# Nanobody mutations at the surface of a bacterial thioesterase domain-containing protein

Target, a bacterial thioesterase domain-containing protein: MARDDGRPAHEMFDRDQASRTLGIALVSAGAGAAVARMRVTADMVNGHGMTHGGYVFLLADTAFALACNAAGPVTVAAGADITFLRPSTEGDELVATAAERASSGRSGVYDVTVTRDGDVIAEFRGRSRVISPGRPA

Starting nanobody: QVQLQESGGGLVQPGGSLRLSCAASGSISSFNMMGWYRQAPGKQRELVAAIFRSGNILYADSVKGRFTISRDNAKNTVYLQMNSLKPEDTAVYYCTALNREEYKEYWGQGTQVTVSS

Co-folded model of the target and the binder:
Amino acid sequence: MARDDGRPAHEMFDRDQASRTLGIALVSAGAGAAVARMRVTADMVNGHGMTHGGYVFLLADTAFALACNAAGPVTVAAGADITFLRPSTEGDELVATAAERASSGRSGVYDVTVTRDGDVIAEFRGRSRVISPGRPA
Amino acid sequence: QVQLQESGGGLVQPGGSLRLSCAASGSISSFNMMGWYRQAPGKQRELVAAIFRSGNILYADSVKGRFTISRDNAKNTVYLQMNSLKPEDTAVYYCTALNREEYKEYWGQGTQVTVSS
């Protein structure tokens, strides 16, 4: 089986200003899977010193987008759910691991687990929709 | 509770090969992901390779084409075949597994790989 180098996901991520601003890094992307990471900064915490859930969501959403776009066809989010299991704080390194759970036609379901140093801190499920097939060679 | 035990590390010359094994104390077919991370002295732990329940596989860019991850569900074991080893591959290699339904991430104790003349 030919190896998928994840080029479409890398190209998409290179143009992702939101992720760059937050310091989200693409660790790896390939057909149906991706890993991304983010360090929690002082600008991301709430008044209790805990990471705002929106930043955890955005990291998970970024990994989801990378996973579903890695094969080439343009794919967008059709919906997502997140469950926050544990808080995180400034200085934490969060890792989002995304993988395809199922697909049918143009629709896909992806699971993303966010971890911090061995702890699972959030679980995310994204629903994807292919909106444009890949370009002919 | 699942335990992961790595083996197969050691000292090897540049260009050589090693095969790492990660044996699980329970069934690996229920894990959403199993994989390998590595940590060199003074560096952060980094992903090397991951294999997902669906069969999807990821590799770090630095190892693509040289390393191959695989699994044997009957033996509850995940393998990392490391070819064309370079001094930069020197690190402690950790096996990891993720069980989404239990909200658990498991780590092995690590096995040392040293690539040196």

The site lay mostly on the target's β-strands. The nanobody's CDR2 loop covered small target residues, including S28, A29, A33 and A99, and approached target R101. Its CDR3 loop reached the target's acidic D111 and E123, along with L85, T115 and G118. Residues are numbered sequentially along each chain, not by an antibody scheme. All structures and binding outcomes here were computed rather than measured.

## K104R

K104R left predicted binding about the same as in the starting design. Both lysine and arginine only grazed target V120, so the mutation kept the charge and added no interaction. K104 was retained.

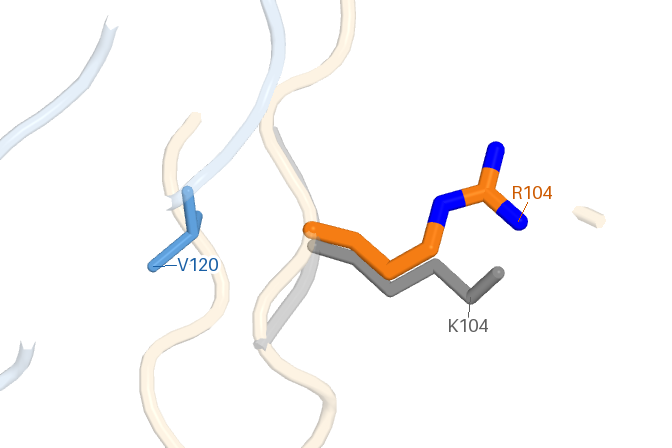
K104R beside target V120, with the old side chain in gray, the new one in orange and the target in blue. In every panel, a dashed line is a polar contact in that particular model; the text goes by what most predictions agree on, which may be fewer bonds.

## E105I

The E105I mutant was predicted to bind worse. Glutamate had rested against target T115 and G118 and hydrogen-bonded to the G118 backbone. Isoleucine, whose side chain cannot form that bond, lay against target V120 instead. Binder W107 gained contact with G118, apparently without making up the loss.

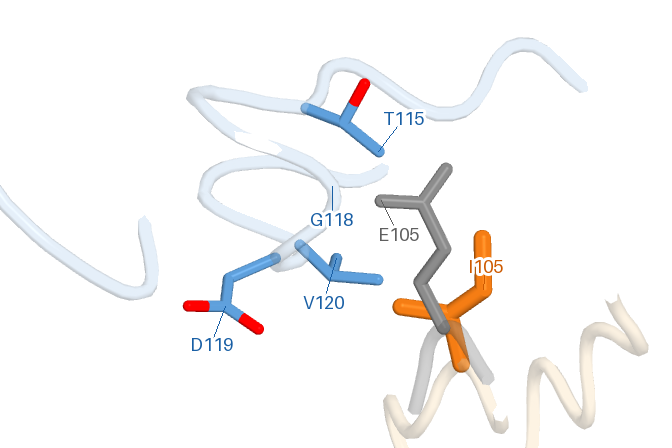
E105I with target T115, G118, D119 and V120.

## Y103F

Predicted binding was weaker with Y103F. Both rings packed against target L85 and E123, so the contacts did not explain the decline. The tyrosine hydroxyl may have suited the polar surroundings of E123.

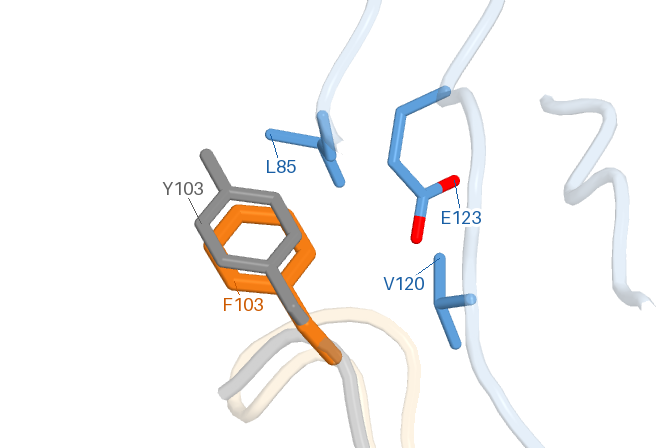
Y103F with target L85, V120 and E123.

## L58D+Y103L

L58D+Y103L made predicted binding far weaker, and the mutant could not be placed reliably on the target. Binder L58 had covered target S28, A29, G30, A33 and A34, a patch with no charge to balance an aspartate. Y103L also removed the ring beside target L85 and E123, so either mutation could have been responsible.

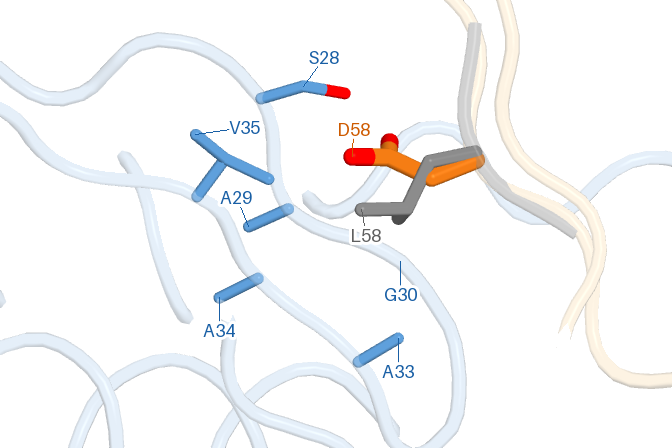
L58D overlaid on the earlier design's pose, with target S28–G30 and A33–V35.

## N32D

The N32D mutant was predicted to bind better and became the best design so far. In CDR1, asparagine had made no lasting target contact, whereas aspartate lightly touched target R101. Attraction between opposite charges, which needs little direct contact, was a plausible cause. Binder N56 also stopped packing against target G32.

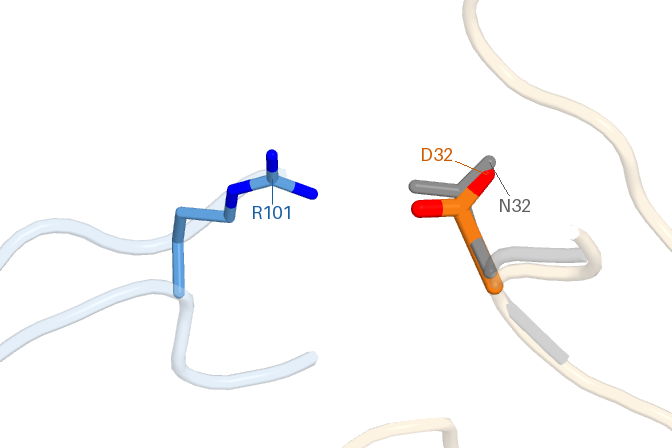
N32D beside target R101.

## Y59H+Y103F

Adding Y59H+Y103F to the N32D design weakened predicted binding. Binder residue 59 kept its hydrogen bond to target S28, which it made through its backbone. F103 held on to target L85 and E123 but lacked the V120 contact that tyrosine made in this design. The earlier Y103F result suggested that it contributed again, while the effect of Y59H remained unknown.

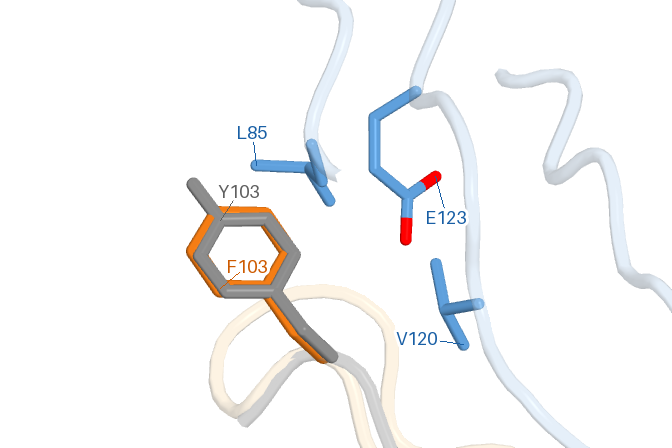
Y103F with target L85, V120 and E123.

## E105Y

With E105Y, predicted binding was far weaker. Tyrosine still lay against target T115 and G118 but lost the hydrogen bond to the G118 backbone. New contacts from binder N56, R100 and W107, to target G32, T113 and G118 respectively, did not compensate. As with isoleucine, losing the carboxylate seemed to matter more than gaining packing.

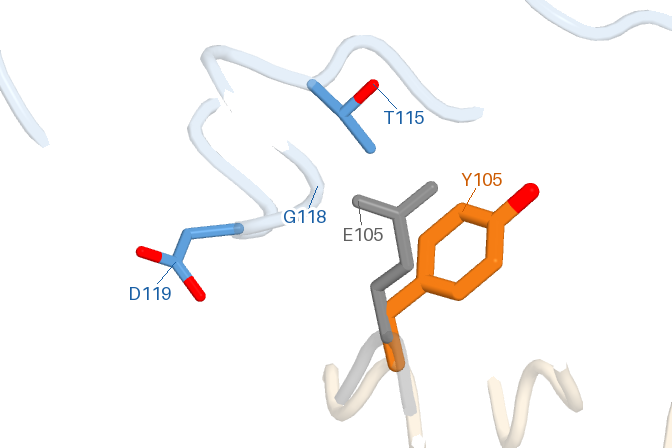
E105Y with target T115, G118 and D119.

## R100H

The R100H mutant was predicted to bind far worse, with no dependable binding arrangement. Arginine had formed salt bridges with target D111 and E123 and a hydrogen bond to the target F124 backbone, despite the nearby positive charge of target R125. Histidine, shorter and mostly neutral, probably could not sustain this network.

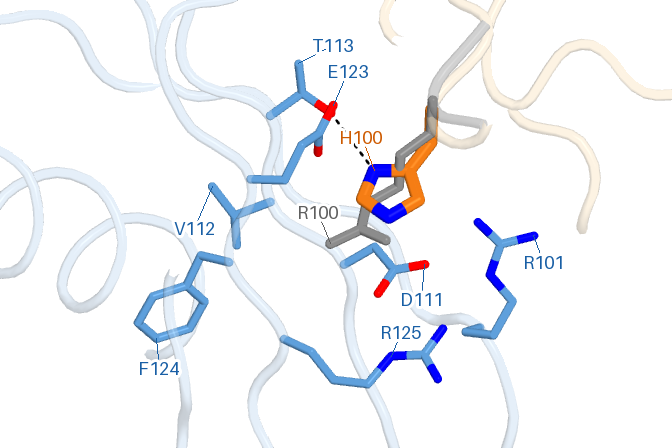
R100H among target residues including D111, E123, F124 and R125.

## N56T

Predicted binding was essentially unchanged by N56T. Threonine preserved the hydrogen bond to the target A31 backbone and added packing against target A33, without evident benefit. Either small polar residue seemed to serve, and the best design so far kept N56.

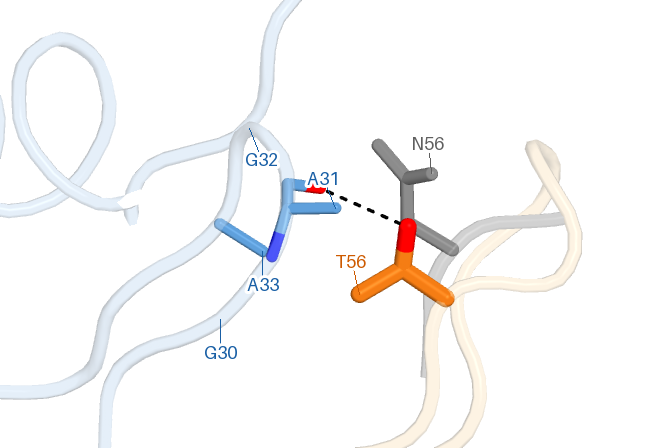
N56T with target G30, A31, G32 and A33.

## D32T

D32T gave far weaker predicted binding. Threonine lost the light contact with target R101, while binder N56 regained its packing against target G32. This supported a role for the negative charge, although so slight a contact did not explain the size of the drop. D32 was retained.

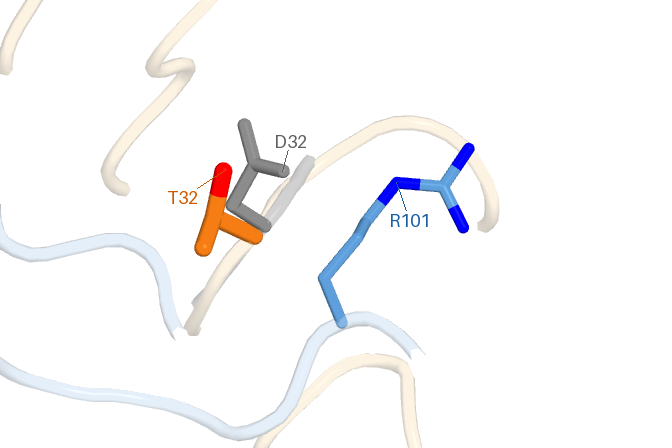
D32T beside target R101.

## F52Y+L58S

The F52Y+L58S mutant was predicted to bind far worse, and its position on the target was uncertain. Binder F52 had covered target A33, T97 and A99, next to the patch beneath binder L58. Adding a hydroxyl to the ring and shrinking leucine to serine could each have disturbed this largely nonpolar packing.

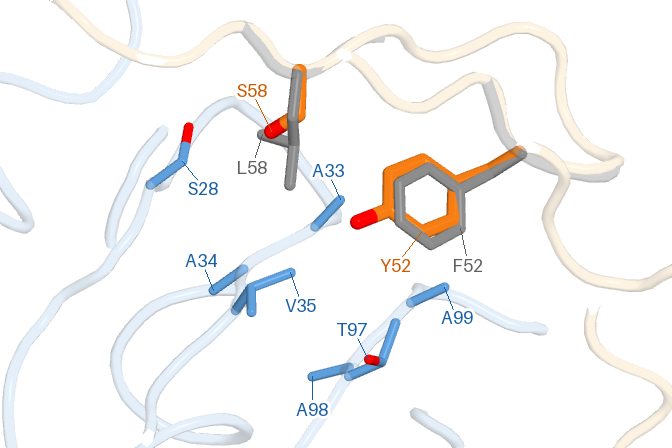
F52Y+L58S overlaid on the earlier design's pose, with target S28, A33–V35 and T97–A99.

## R100S

R100S also left predicted binding far weaker, and no reliable complex emerged. Serine had neither the length nor the charge with which arginine bridged target D111 and E123. Together with R100H, this pointed to a need for a long, positive side chain.

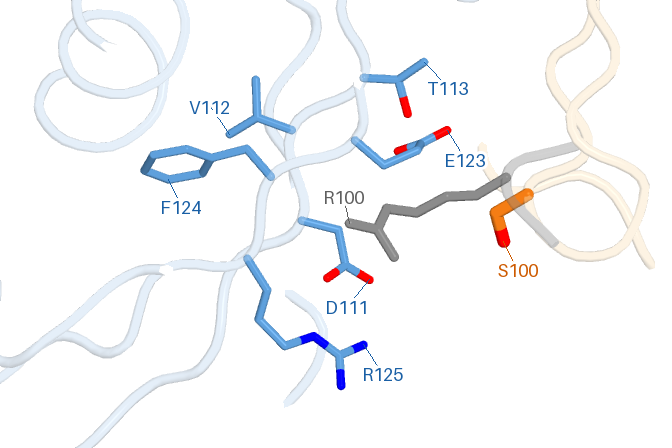
R100S overlaid on the earlier design's pose, with target D111–T113 and E123–R125.

## L58F+Y103N

Predicted binding was far weaker for L58F+Y103N, whose placement could not be trusted. Phenylalanine may have been too bulky where leucine met target S28, A29, A33 and A34. Asparagine may equally have been too small to replace tyrosine against target L85, V120 and E123. The two effects could not be separated.

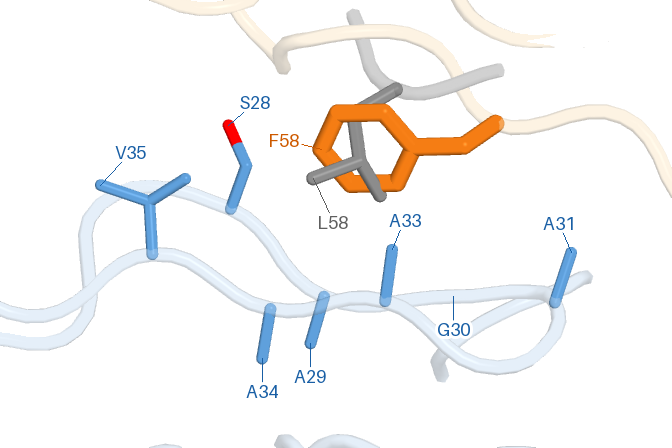
L58F with target S28–A31 and A33–V35.

## S54R

S54R made predicted binding stronger. Serine had no persistent target contact, but arginine packed against target R101 and hydrogen-bonded to its backbone. The close approach between binder R53 and target R101, both positive, also disappeared in this model. Reaching the backbone probably outweighed any repulsion from the added charge. N32D+S54R became the best design so far.

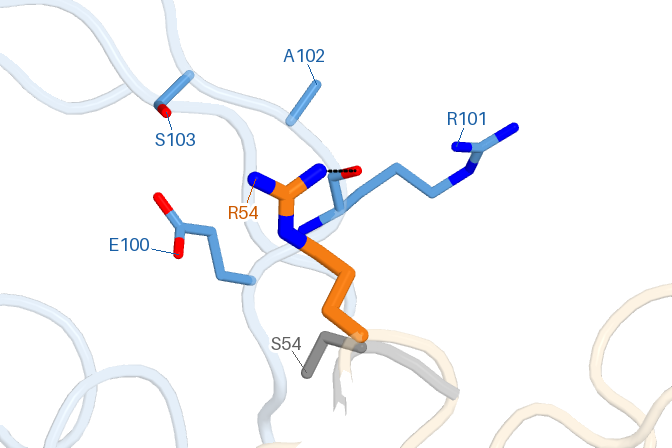
S54R with target E100, R101, A102 and S103.

## L58A

Made on the N32D+S54R design, the L58A mutant was predicted to bind far worse and had no well-defined pose. Alanine probably could not fill the space that leucine occupied over target S28, A29, A33 and A34. This single mutation showed that the predictions depended on L58 in its own right.

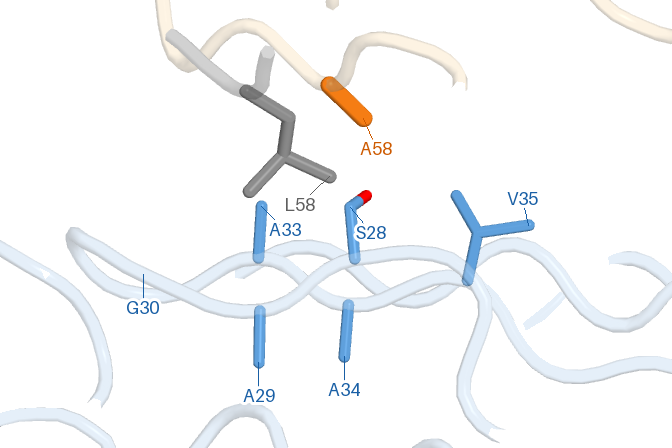
L58A with target S28–G30 and A33–V35.

## F52H+E105N

F52H+E105N led to far weaker predicted binding, leaving the new contacts unresolved. Histidine replaced the nonpolar ring that had covered target A33, T97 and A99, and asparagine removed the carboxylate beside target T115 and G118. Earlier mutants had shown E105 to be sensitive, so the loss could not be assigned to F52H.

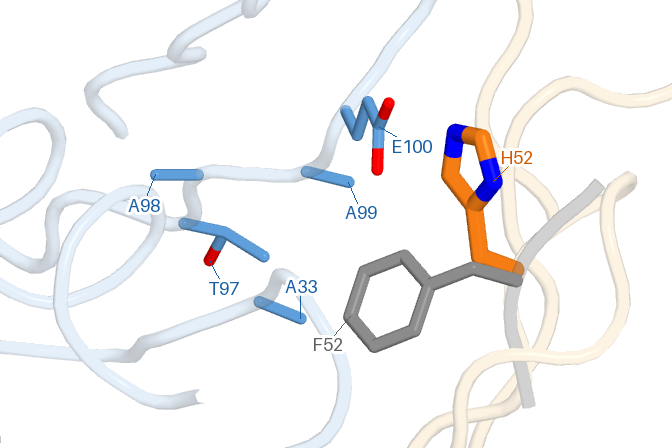
F52H with target A33 and T97–E100.

## N56K+R100I

The N56K+R100I mutant was predicted to bind far worse, with no convincing fit to the target. Isoleucine could not form arginine's salt bridges to target D111 and E123, which was probably enough given the other R100 mutants. Whether lysine was tolerated beside target A31 remained open.

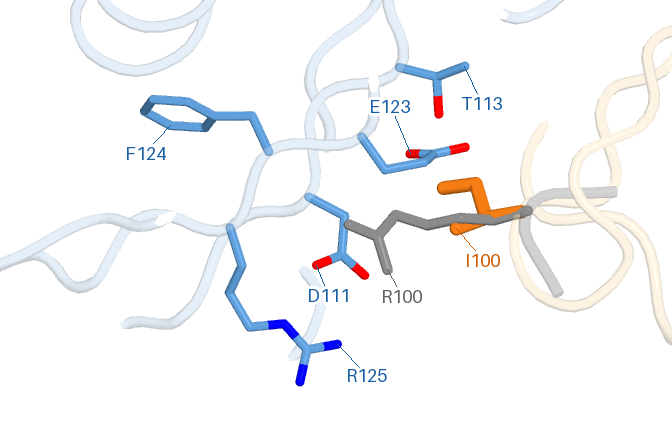
R100I overlaid on the earlier design's pose, with target D111, T113 and E123–R125.

## N56T+Y103H

Predicted binding was stronger with N56T+Y103H, and both mutations were kept. T56 preserved the hydrogen bond to the target A31 backbone and added packing against target G30 and A33. H103 maintained tyrosine's contacts with target L85, V120 and E123 and gained a hydrogen bond to E123. That bond was a plausible contributor, since N56T alone had made little difference. However, that earlier mutant lacked S54R, and Y103H was never tested alone.

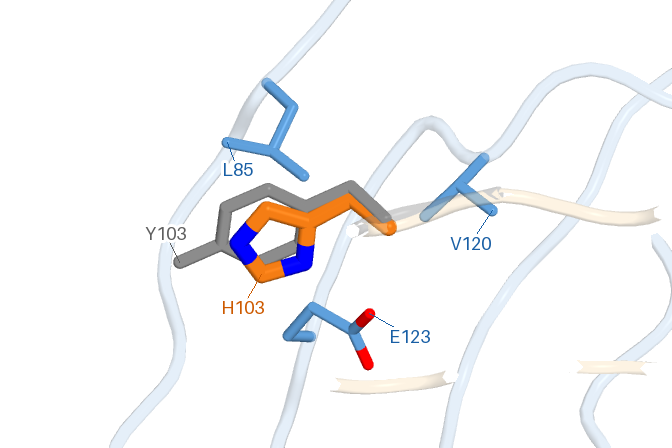
Y103H with target L85, V120 and E123.

## N32D+S54R+N56T+Y103H

The best design overall carried these four mutations and was predicted to bind far better than the starting nanobody. Its interface was modelled with confidence, although binder R53 again lay near the like charge of target R101.

Final nanobody: QVQLQESGGGLVQPGGSLRLSCAASGSISSFDMMGWYRQAPGKQRELVAAIFRRGTILYADSVKGRFTISRDNAKNTVYLQMNSLKPEDTAVYYCTALNREEHKEYWGQGTQVTVSS

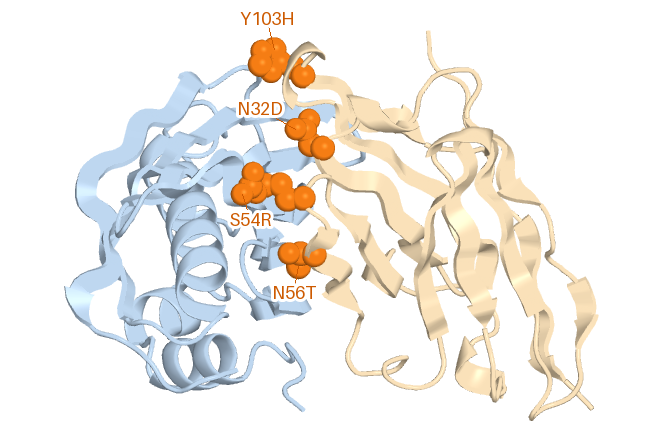
The final complex, with the target in pale blue, the binder in pale orange and the mutated side chains as orange spheres.

## What the predictions favored

The predictions most clearly favored keeping three binder residues: a long, positive R100 against target D111 and E123, a nonpolar L58 over the small residues around target A33, and a glutamate at 105 beside target T115 and G118. Binder F52 extended the nonpolar packing, although it was changed only in double mutants.

Near target R101, the predictions favored an acidic residue at binder position 32 and an arginine at 54 that could reach the target backbone. They also favored a small polar threonine at 56 combined with histidine at 103, a ring able both to pack and to hydrogen-bond to target E123.

They argued against shortening or neutralizing R100, trimming L58, exchanging E105 for a bulky uncharged residue, replacing D32 with threonine, and placing a purely nonpolar ring at 103.